Q: How can a nanobody cover an exposed hydrophobic patch while also suiting the charged loops and backbone groups around it? That is the problem at this site on lactoylglutathione lyase from Pseudomonadota.

The target sequence is: METNSDKPRVLSYGHALFMVEDLEKSVKFYTEKLGFVVRPAKPLADGRTFAAFEQGIALVAGRKPDHRQIDHVAFEVNDVRAMRDRLKKDGVPFFTDLHDGPYGLTIYIADLDGLKVELYQPGLKAEAASI

The starting nanobody is: EVQVVESGGGLVQPGGSLRLSCAASGFSFSEVDYAIAWYRQAPGNQHERVAIIFINMKTRYRDSVKGRFTISRDNAKNTGYLQMNSLKSEDTAVYYCATSVLSGGPIIELFEYWGQGTQVTVSS

The predicted pose of the binder on its target:
Amino acid sequence: METNSDKPRVLSYGHALFMVEDLEKSVKFYTEKLGFVVRPAKPLADGRTFAAFEQGIALVAGRKPDHRQIDHVAFEVNDVRAMRDRLKKDGVPFFTDLHDGPYGLTIYIADLDGLKVELYQPGLKAEAASI
Amino acid sequence: EVQVVESGGGLVQPGGSLRLSCAASGFSFSEVDYAIAWYRQAPGNQHERVAIIFINMKTRYRDSVKGRFTISRDNAKNTGYLQMNSLKSEDTAVYYCATSVLSGGPIIELFEYWGQGTQVTVSS
């Protein structure tokens, strides 16, 4: 007798982070031409500027013309600790182990083509609950 | 601030070997999760990923370099390496080290830090 809560899985799309050449111009494009709504965001730790939209994409400055356009995609999972354990057992490459991300407890893995995939669970922190 | 610096490039004859190094500063390889990738760019081309080593020590290589190049890292020395053997003229490029590491600011994200590049020239 199995339930969806017994198996780790992706629940929903979170966001995609795009690298752009000119952040201000790109934000104007998405807001003025497409009607995107900017969410509040803080600067990145290295000082690079960053913008996020309610429509499920985010932008980071500094893309050079010959570099890749997509940094990563992100998905909410039902159980990120169980997902992390299964993916490690299956030999999936990891960019990070469990950490506290802006959307909850998070890992980054690589897909078959090396795309960064962020997997997160809201409402959890990396520090274990009192045990 | 996080910085990475490549070294070890140079001029080599076809069939020769080079070892590239990627020295990191602003964080410790032994204290944070990170991945190291090597990219290369020949004039007129886009950057292409040549090799990557992940935190769980999995590696992936571009097909054209499999069996000839080996990526590794030494966390105690804060250094990643690309051993390049059996070099060919088509390996001529500027080689860049890129380190993916979590930012420690109030917004925690996985960021990629690039070095300035080191030239590798394979010429007879």
């Amino acid at each position: 007798m199995e339930t969806n809560s017994d198996k780790p899985r992706v629940l929903s799309y979170g966001h995609a982070l795009f690298m752009v050449e000119d952040l201000e111009k790109s934000v104007k494009f998405y807001t003025e031409k497409l009607g995107f709504v900017v969410r509040p965001a803080k600067p990145l730790a290295d000082g690079r500027t960053f913008a996020a939209f309610e429509q499920g994409i985010a932008l980071v400055a500094g893309r050079k013309p010959d570099h890749r356009q997509i940094d990563h995609v992100a998905f909410e999972v039902n159980d990120v600790r169980a997902m992390r354990d299964r993916l490690k057992k299956d030999g999936v490459p990891f960019f990070t182990d469990l950490h506290d991300g802006p959307y909850g407890l998070t890992i980054y893995i690589a897909d078959l083509d090396g795309l960064k995939v962020e997997l997160y669970q809201p409402g959890l922190k990396a520090e274990a609950a009192s045990i | 601030e996080v910085q990475v610096v490549e070294s070890g490039g140079g001029l080599v004859q076809p069939g020769g070997s080079l070892r590239l190094s990627c020295a990191a500063s602003g964080f410790s390889f032994s204290e944070v999760d990170y991945a190291i990738a090597w990219y290369r760019q020949a004039p007129g081309n886009q950057h292409e990923r040549v090799a990557i080593i992940f935190i769980n020590m999995k590696t992936r290589y571009r097909d054209s370099v499999k069996g000839r190049f080996t990526i590794s890292r030494d966390n105690a020395k804060n250094t990643g390496y690309l051993q390049m053997n059996s070099l060919k003229s088509e390996d001529t490029a500027v080689y860049y080290c890129a380190t993916s590491v979590l930012s420690g600011g109030p917004i925690i994200e996985l960021f990629e830090y690039w070095g300035q590049g080191t030239q590798v020239t394979v010429s007879s």

A: We can compare each candidate with the parent, the best design so far. All structures and outcomes here come from computation, not experiment. Numbering is sequential along each chain, with no antibody scheme.

Q: What does K58D do in CDR2?

A: It ranks worse. The binder's Lys58 lies against target Gly91 and Pro93, and with aspartate there is no reliable predicted placement. A short, charged side chain may be a poor substitute for lysine's long hydrocarbon stem.

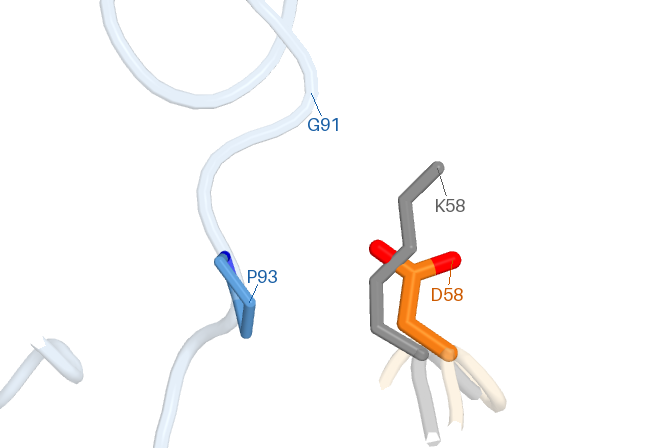
K58D beside target Gly91 and Pro93, with the old side chain gray, the new one orange and target residues blue. The close-ups each come from a single predicted structure, whose polar contacts are dashed; the discussion ignores those that don't recur across predictions.

Q: And L102I/S103P/Y113R in CDR3?

A: That candidate ranks far worse. In the parent, Leu102 rests on target Thr96 and His99, Ser103 grazes target Ala45 and Asp46, and Tyr113 also meets Asp46. The new arrangement is uncertain. Proline could distort the loop, but no single substitution can be blamed.

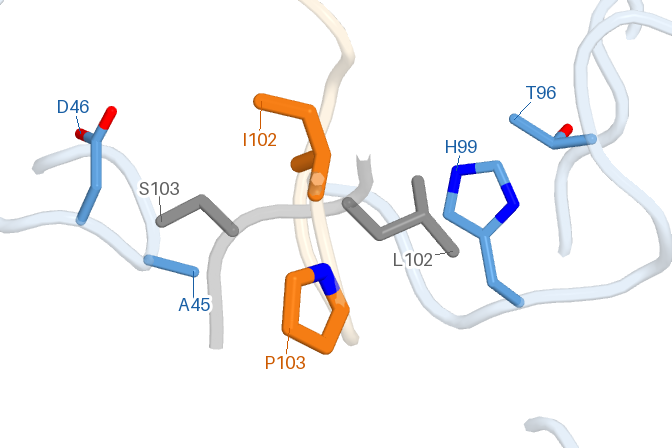
L102I and S103P with target Ala45, Asp46, Thr96 and His99.

Q: How about S100K/L102F/F111S, in the same loop?

A: It also ranks far worse. Larger side chains replace binder Ser100, which hydrogen-bonds to target Lys116, and binder Leu102, while Phe111 gives up the ring that covers target Leu44 and Arg48. Repulsion between lysines, crowding or lost packing could each contribute, though no dependable complex emerges to tell them apart.

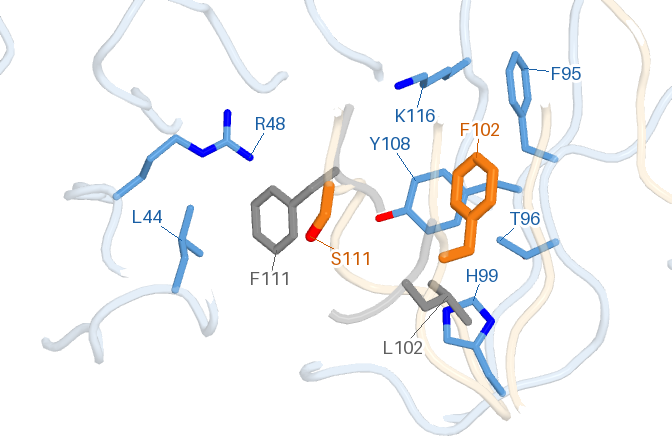
L102F and F111S laid onto the parent's pose, with target Leu44, Arg48, Thr96 and His99.

Q: What happens with R60I in CDR2?

A: Against this parent, it ranks far worse. Binder Arg60 touches target Pro93 and Leu112 and hydrogen-bonds to the backbone of Asp111 and Leu112. An isoleucine side chain cannot make those bonds, but the candidate's placement is too uncertain to establish that as the cause.

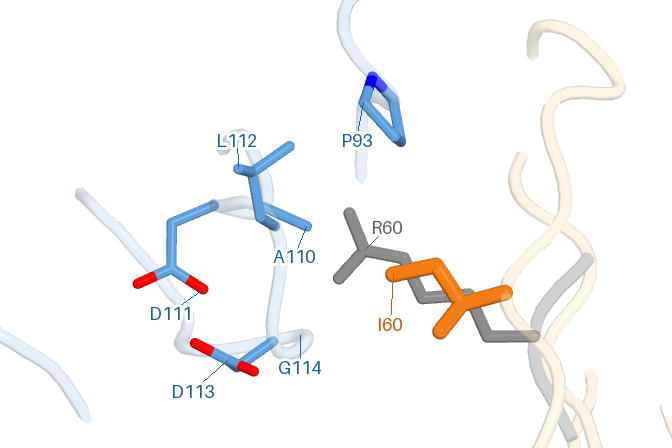
R60I near target Pro93, Asp111 and Leu112.

Q: And F54N, also in CDR2?

A: The ranking is far worse. The binder's Phe54 sits among target Pro93, Phe94, Phe95 and Ala110. Asparagine yields no trustworthy complex, probably because a small polar amide cannot cover that hydrophobic surface as a ring does.

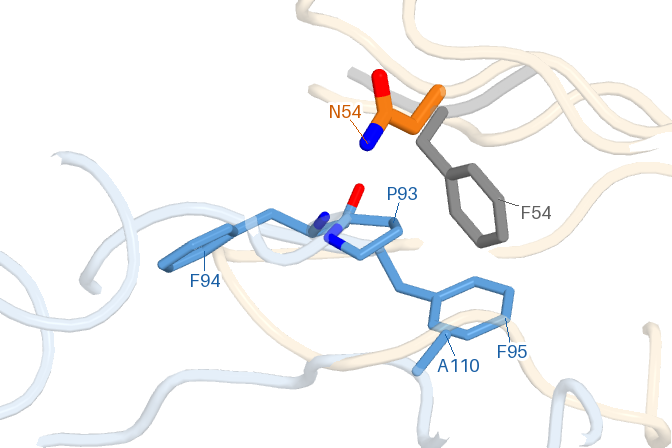
F54N laid onto the parent's pose, with target Pro93, Phe94, Phe95 and Ala110.

Q: What about E112R in CDR3?

A: Reversing the charge ranks far worse. Binder Glu112 forms a salt bridge with target Arg68. The candidate cannot be placed with confidence, but arginine would presumably turn that attraction into repulsion.

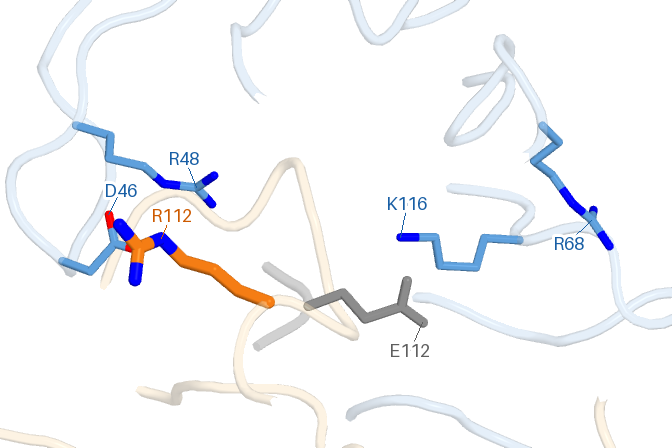
E112R with target Asp46, Arg48, Arg68 and Lys116.

Q: How does K58Y/L102Q/Y113H fare, spanning CDR2 and CDR3?

A: Far worse than the parent. It alters the side chains facing target Gly91 and Pro93, Thr96 and His99, and Asp46, respectively, and their new contacts are unresolved. Glutamine may pack less well than leucine, but the effects cannot be separated.

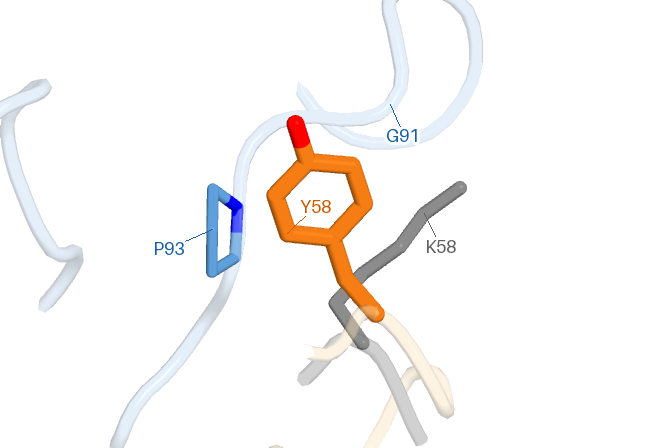
K58Y beside target Gly91 and Pro93.

Q: What does I55A do in CDR2?

A: It ranks worse, so the starting design remains the parent. Binder Ile55 makes a backbone hydrogen bond with target Phe94 and lies along the stretch from Phe94 to Asp97. Alanine could keep the bond but would probably lose much of the packing, although its pose is unsettled.

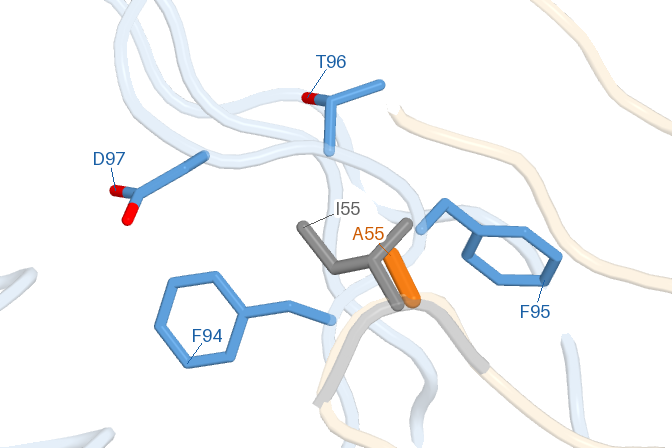
I55A with target Phe94, Phe95, Thr96 and Asp97.

Q: And E109H in CDR3?

A: It ranks about the same and is not kept. Binder Glu109 sits near the like charge of target Glu118, whereas histidine settles against target Leu44 and Pro102. Elsewhere, binder His47 loses its hydrogen bonds to target Asp66 and His67, so gains and losses may cancel.

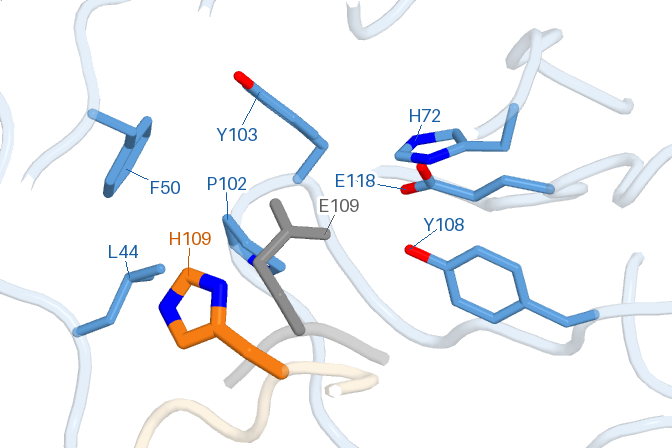
E109H with target Leu44, Pro102 and Glu118.

Q: What about its neighbor, with I108S?

A: This candidate ranks better and becomes the parent. Binder Ile108 leans on target His99, while Ser108 makes a backbone-to-backbone hydrogen bond with target Asp100. Since that bond does not use the hydroxyl, the likely benefit is that a smaller, unbranched residue lets the main chains pair.

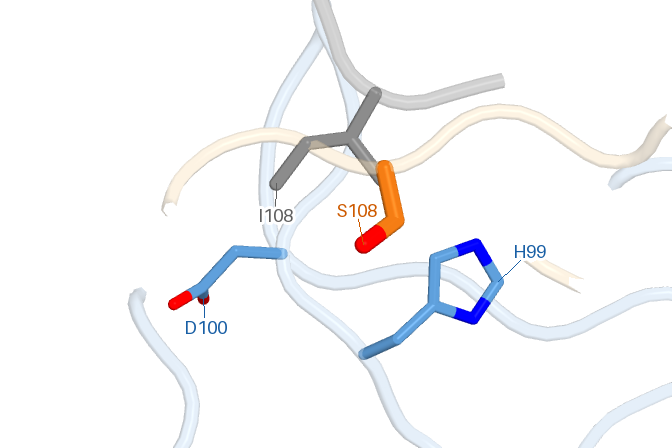
I108S beside target His99 and Asp100.

Q: With Ser108 in place, how does F54N fare?

A: Again it ranks far worse. Binder Phe54 still nestles among target Pro93, Phe94, Phe95 and Ala110, and asparagine again leaves the complex ill-defined. The CDR3 backbone bond apparently cannot make up for the ring.

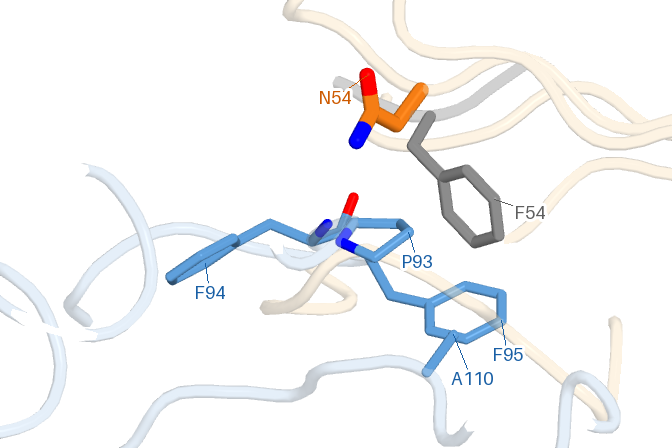
F54N laid onto the Ser108 parent's pose, with target Pro93, Phe94, Phe95 and Ala110.

Q: And R60I on this parent?

A: Now it ranks better, and it is carried forward. Binder Arg60 contacts target Leu112 and bonds to the backbone there and at Asp111, whereas Ile60 only brushes those residues and Gly114. Meanwhile, the binder's framework Arg49 gains packing against target Gly114, which may compensate. The contacts do not really explain the reversal, but it shows that one substitution can rank very differently in closely related parents.

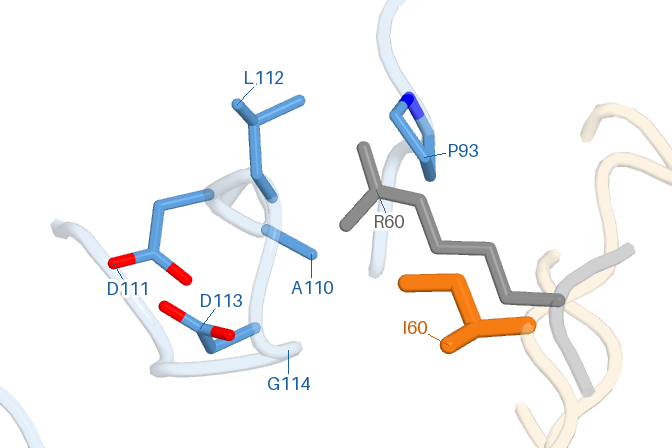
R60I in the Ser108 parent, with target Asp111, Leu112 and Gly114.

Q: What does I60V do?

A: Valine ranks worse, so isoleucine stays. One carbon shorter, it loses the light contacts with target Asp111, Leu112 and Gly114, and binder Arg49 loses its hydrogen bond to the backbone of target Asp113. Isoleucine's extra reach may help hold this edge in position.

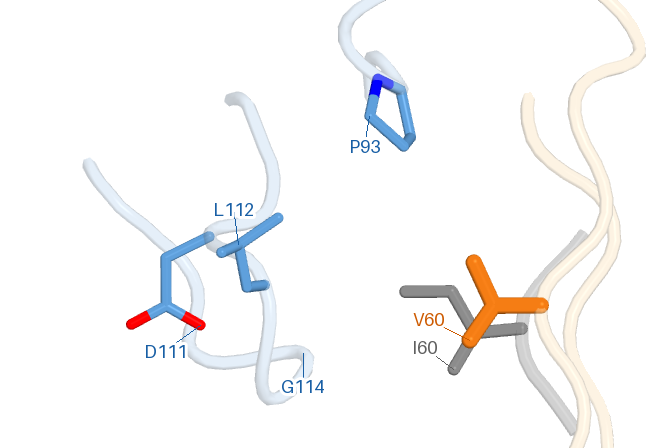
I60V with target Pro93, Asp111, Leu112 and Gly114.

Q: How about S103I in CDR3?

A: The ranking is essentially unchanged, and the parent keeps serine. Either side chain only skims target Ala45, so the added hydrophobic bulk seems to find little to cover.

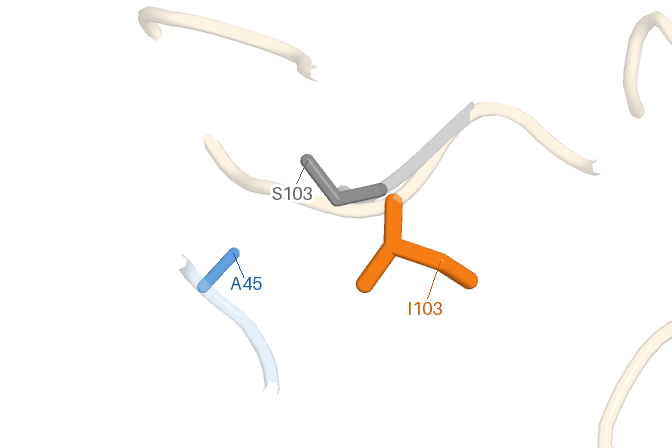
S103I beside target Ala45.

Q: And Y34V/G104K/F111I, across CDR1 and CDR3?

A: Together they rank better, and all three enter the parent. Binder positions 34 and 104 have no lasting target contact before or after. Phe111 spreads over target Leu44, Ala45, Asp46 and Arg48, while Ile111 keeps only Asp46.

Elsewhere, binder Asp33 gains packing on target Thr96 and a hydrogen bond to the backbone of Asp97, and binder Ser100 comes against target Phe95. Binder Gln41 loses its bond to target Asp66. The loops may be settling closer to the hydrophobic patch, but no one substitution can take the credit.

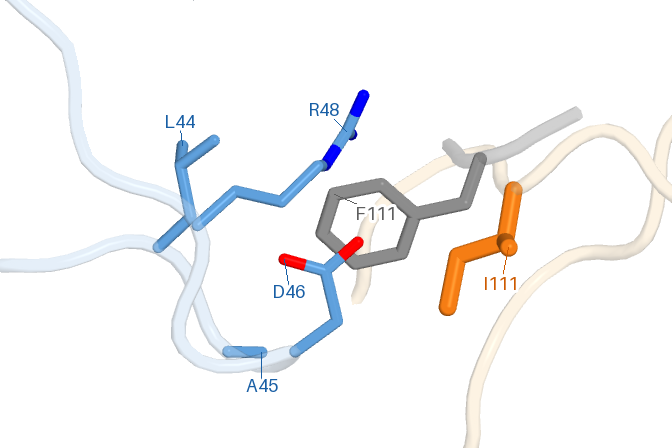
F111I with target Leu44, Ala45, Asp46 and Arg48.

Q: What happens with E112N in CDR3?

A: It ranks far worse, and glutamate stays. Binder Asn112 hydrogen-bonds to target Asp71 and Lys116, but the salt bridge to target Arg68 is gone. That arginine now lies near the binder's similarly charged Arg49, and binder Glu109 loses its packing on target Ala45. Taken with E112R, this suggests that the negative charge matters and neutral hydrogen bonds do not replace it.

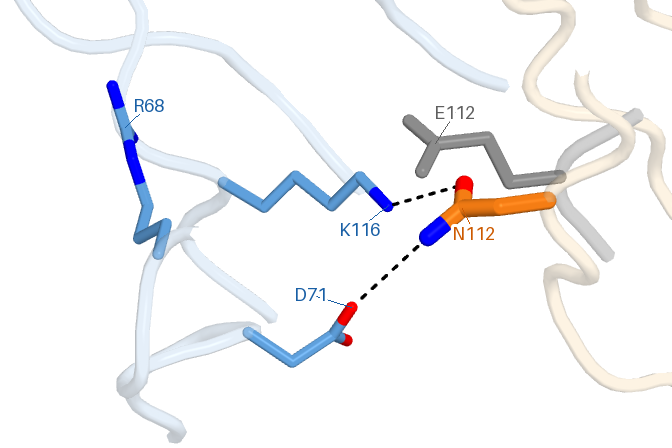
E112N with target Arg68, Asp71 and Lys116.

Q: Which design ranks best overall?

A: The one carrying Y34V/R60I/G104K/I108S/F111I. It ranks far better than the start, and its predicted interface is confident.

Its sequence is: EVQVVESGGGLVQPGGSLRLSCAASGFSFSEVDVAIAWYRQAPGNQHERVAIIFINMKTIYRDSVKGRFTISRDNAKNTGYLQMNSLKSEDTAVYYCATSVLSKGPISELIEYWGQGTQVTVSS

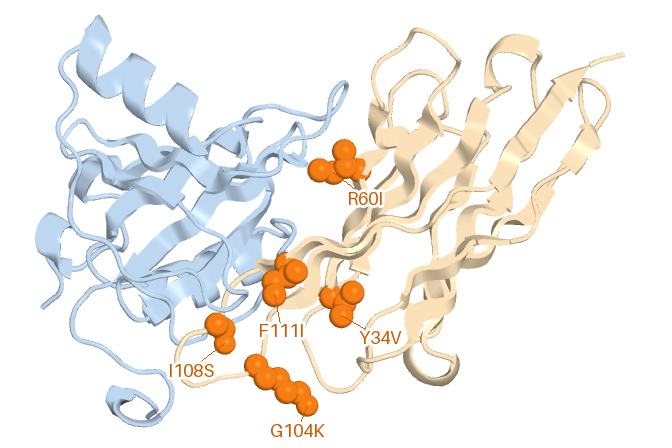
The whole final complex, with the target pale blue, the binder pale orange and side chains that differ from the start as orange spheres.

Q: So what does this target want from a binder?

A: The predictions favor hydrophobic cover for target Pro93, Phe94 and Phe95, with an aromatic ring at binder position 54 and a bulky aliphatic side chain at 55. Binder Leu102 and Leu110 extend that cover in the model, though neither is varied alone. Around the patch, the predictions favor an acid at binder position 112 facing target Arg68, serine over isoleucine at 108, where the backbone pairs with target Asp100, and lysine over aspartate at 58.

At binder position 60, isoleucine ranks above arginine and valine once Ser108 is present. Val34, Lys104 and Ile111 are supported only as a set, and the single substitutions at 103 and 109 make little difference. The predictions argue against shrinking the side chains at 54 and 55, neutralizing or reversing the charge at 112, and assuming that a substitution behaves alike in every parent.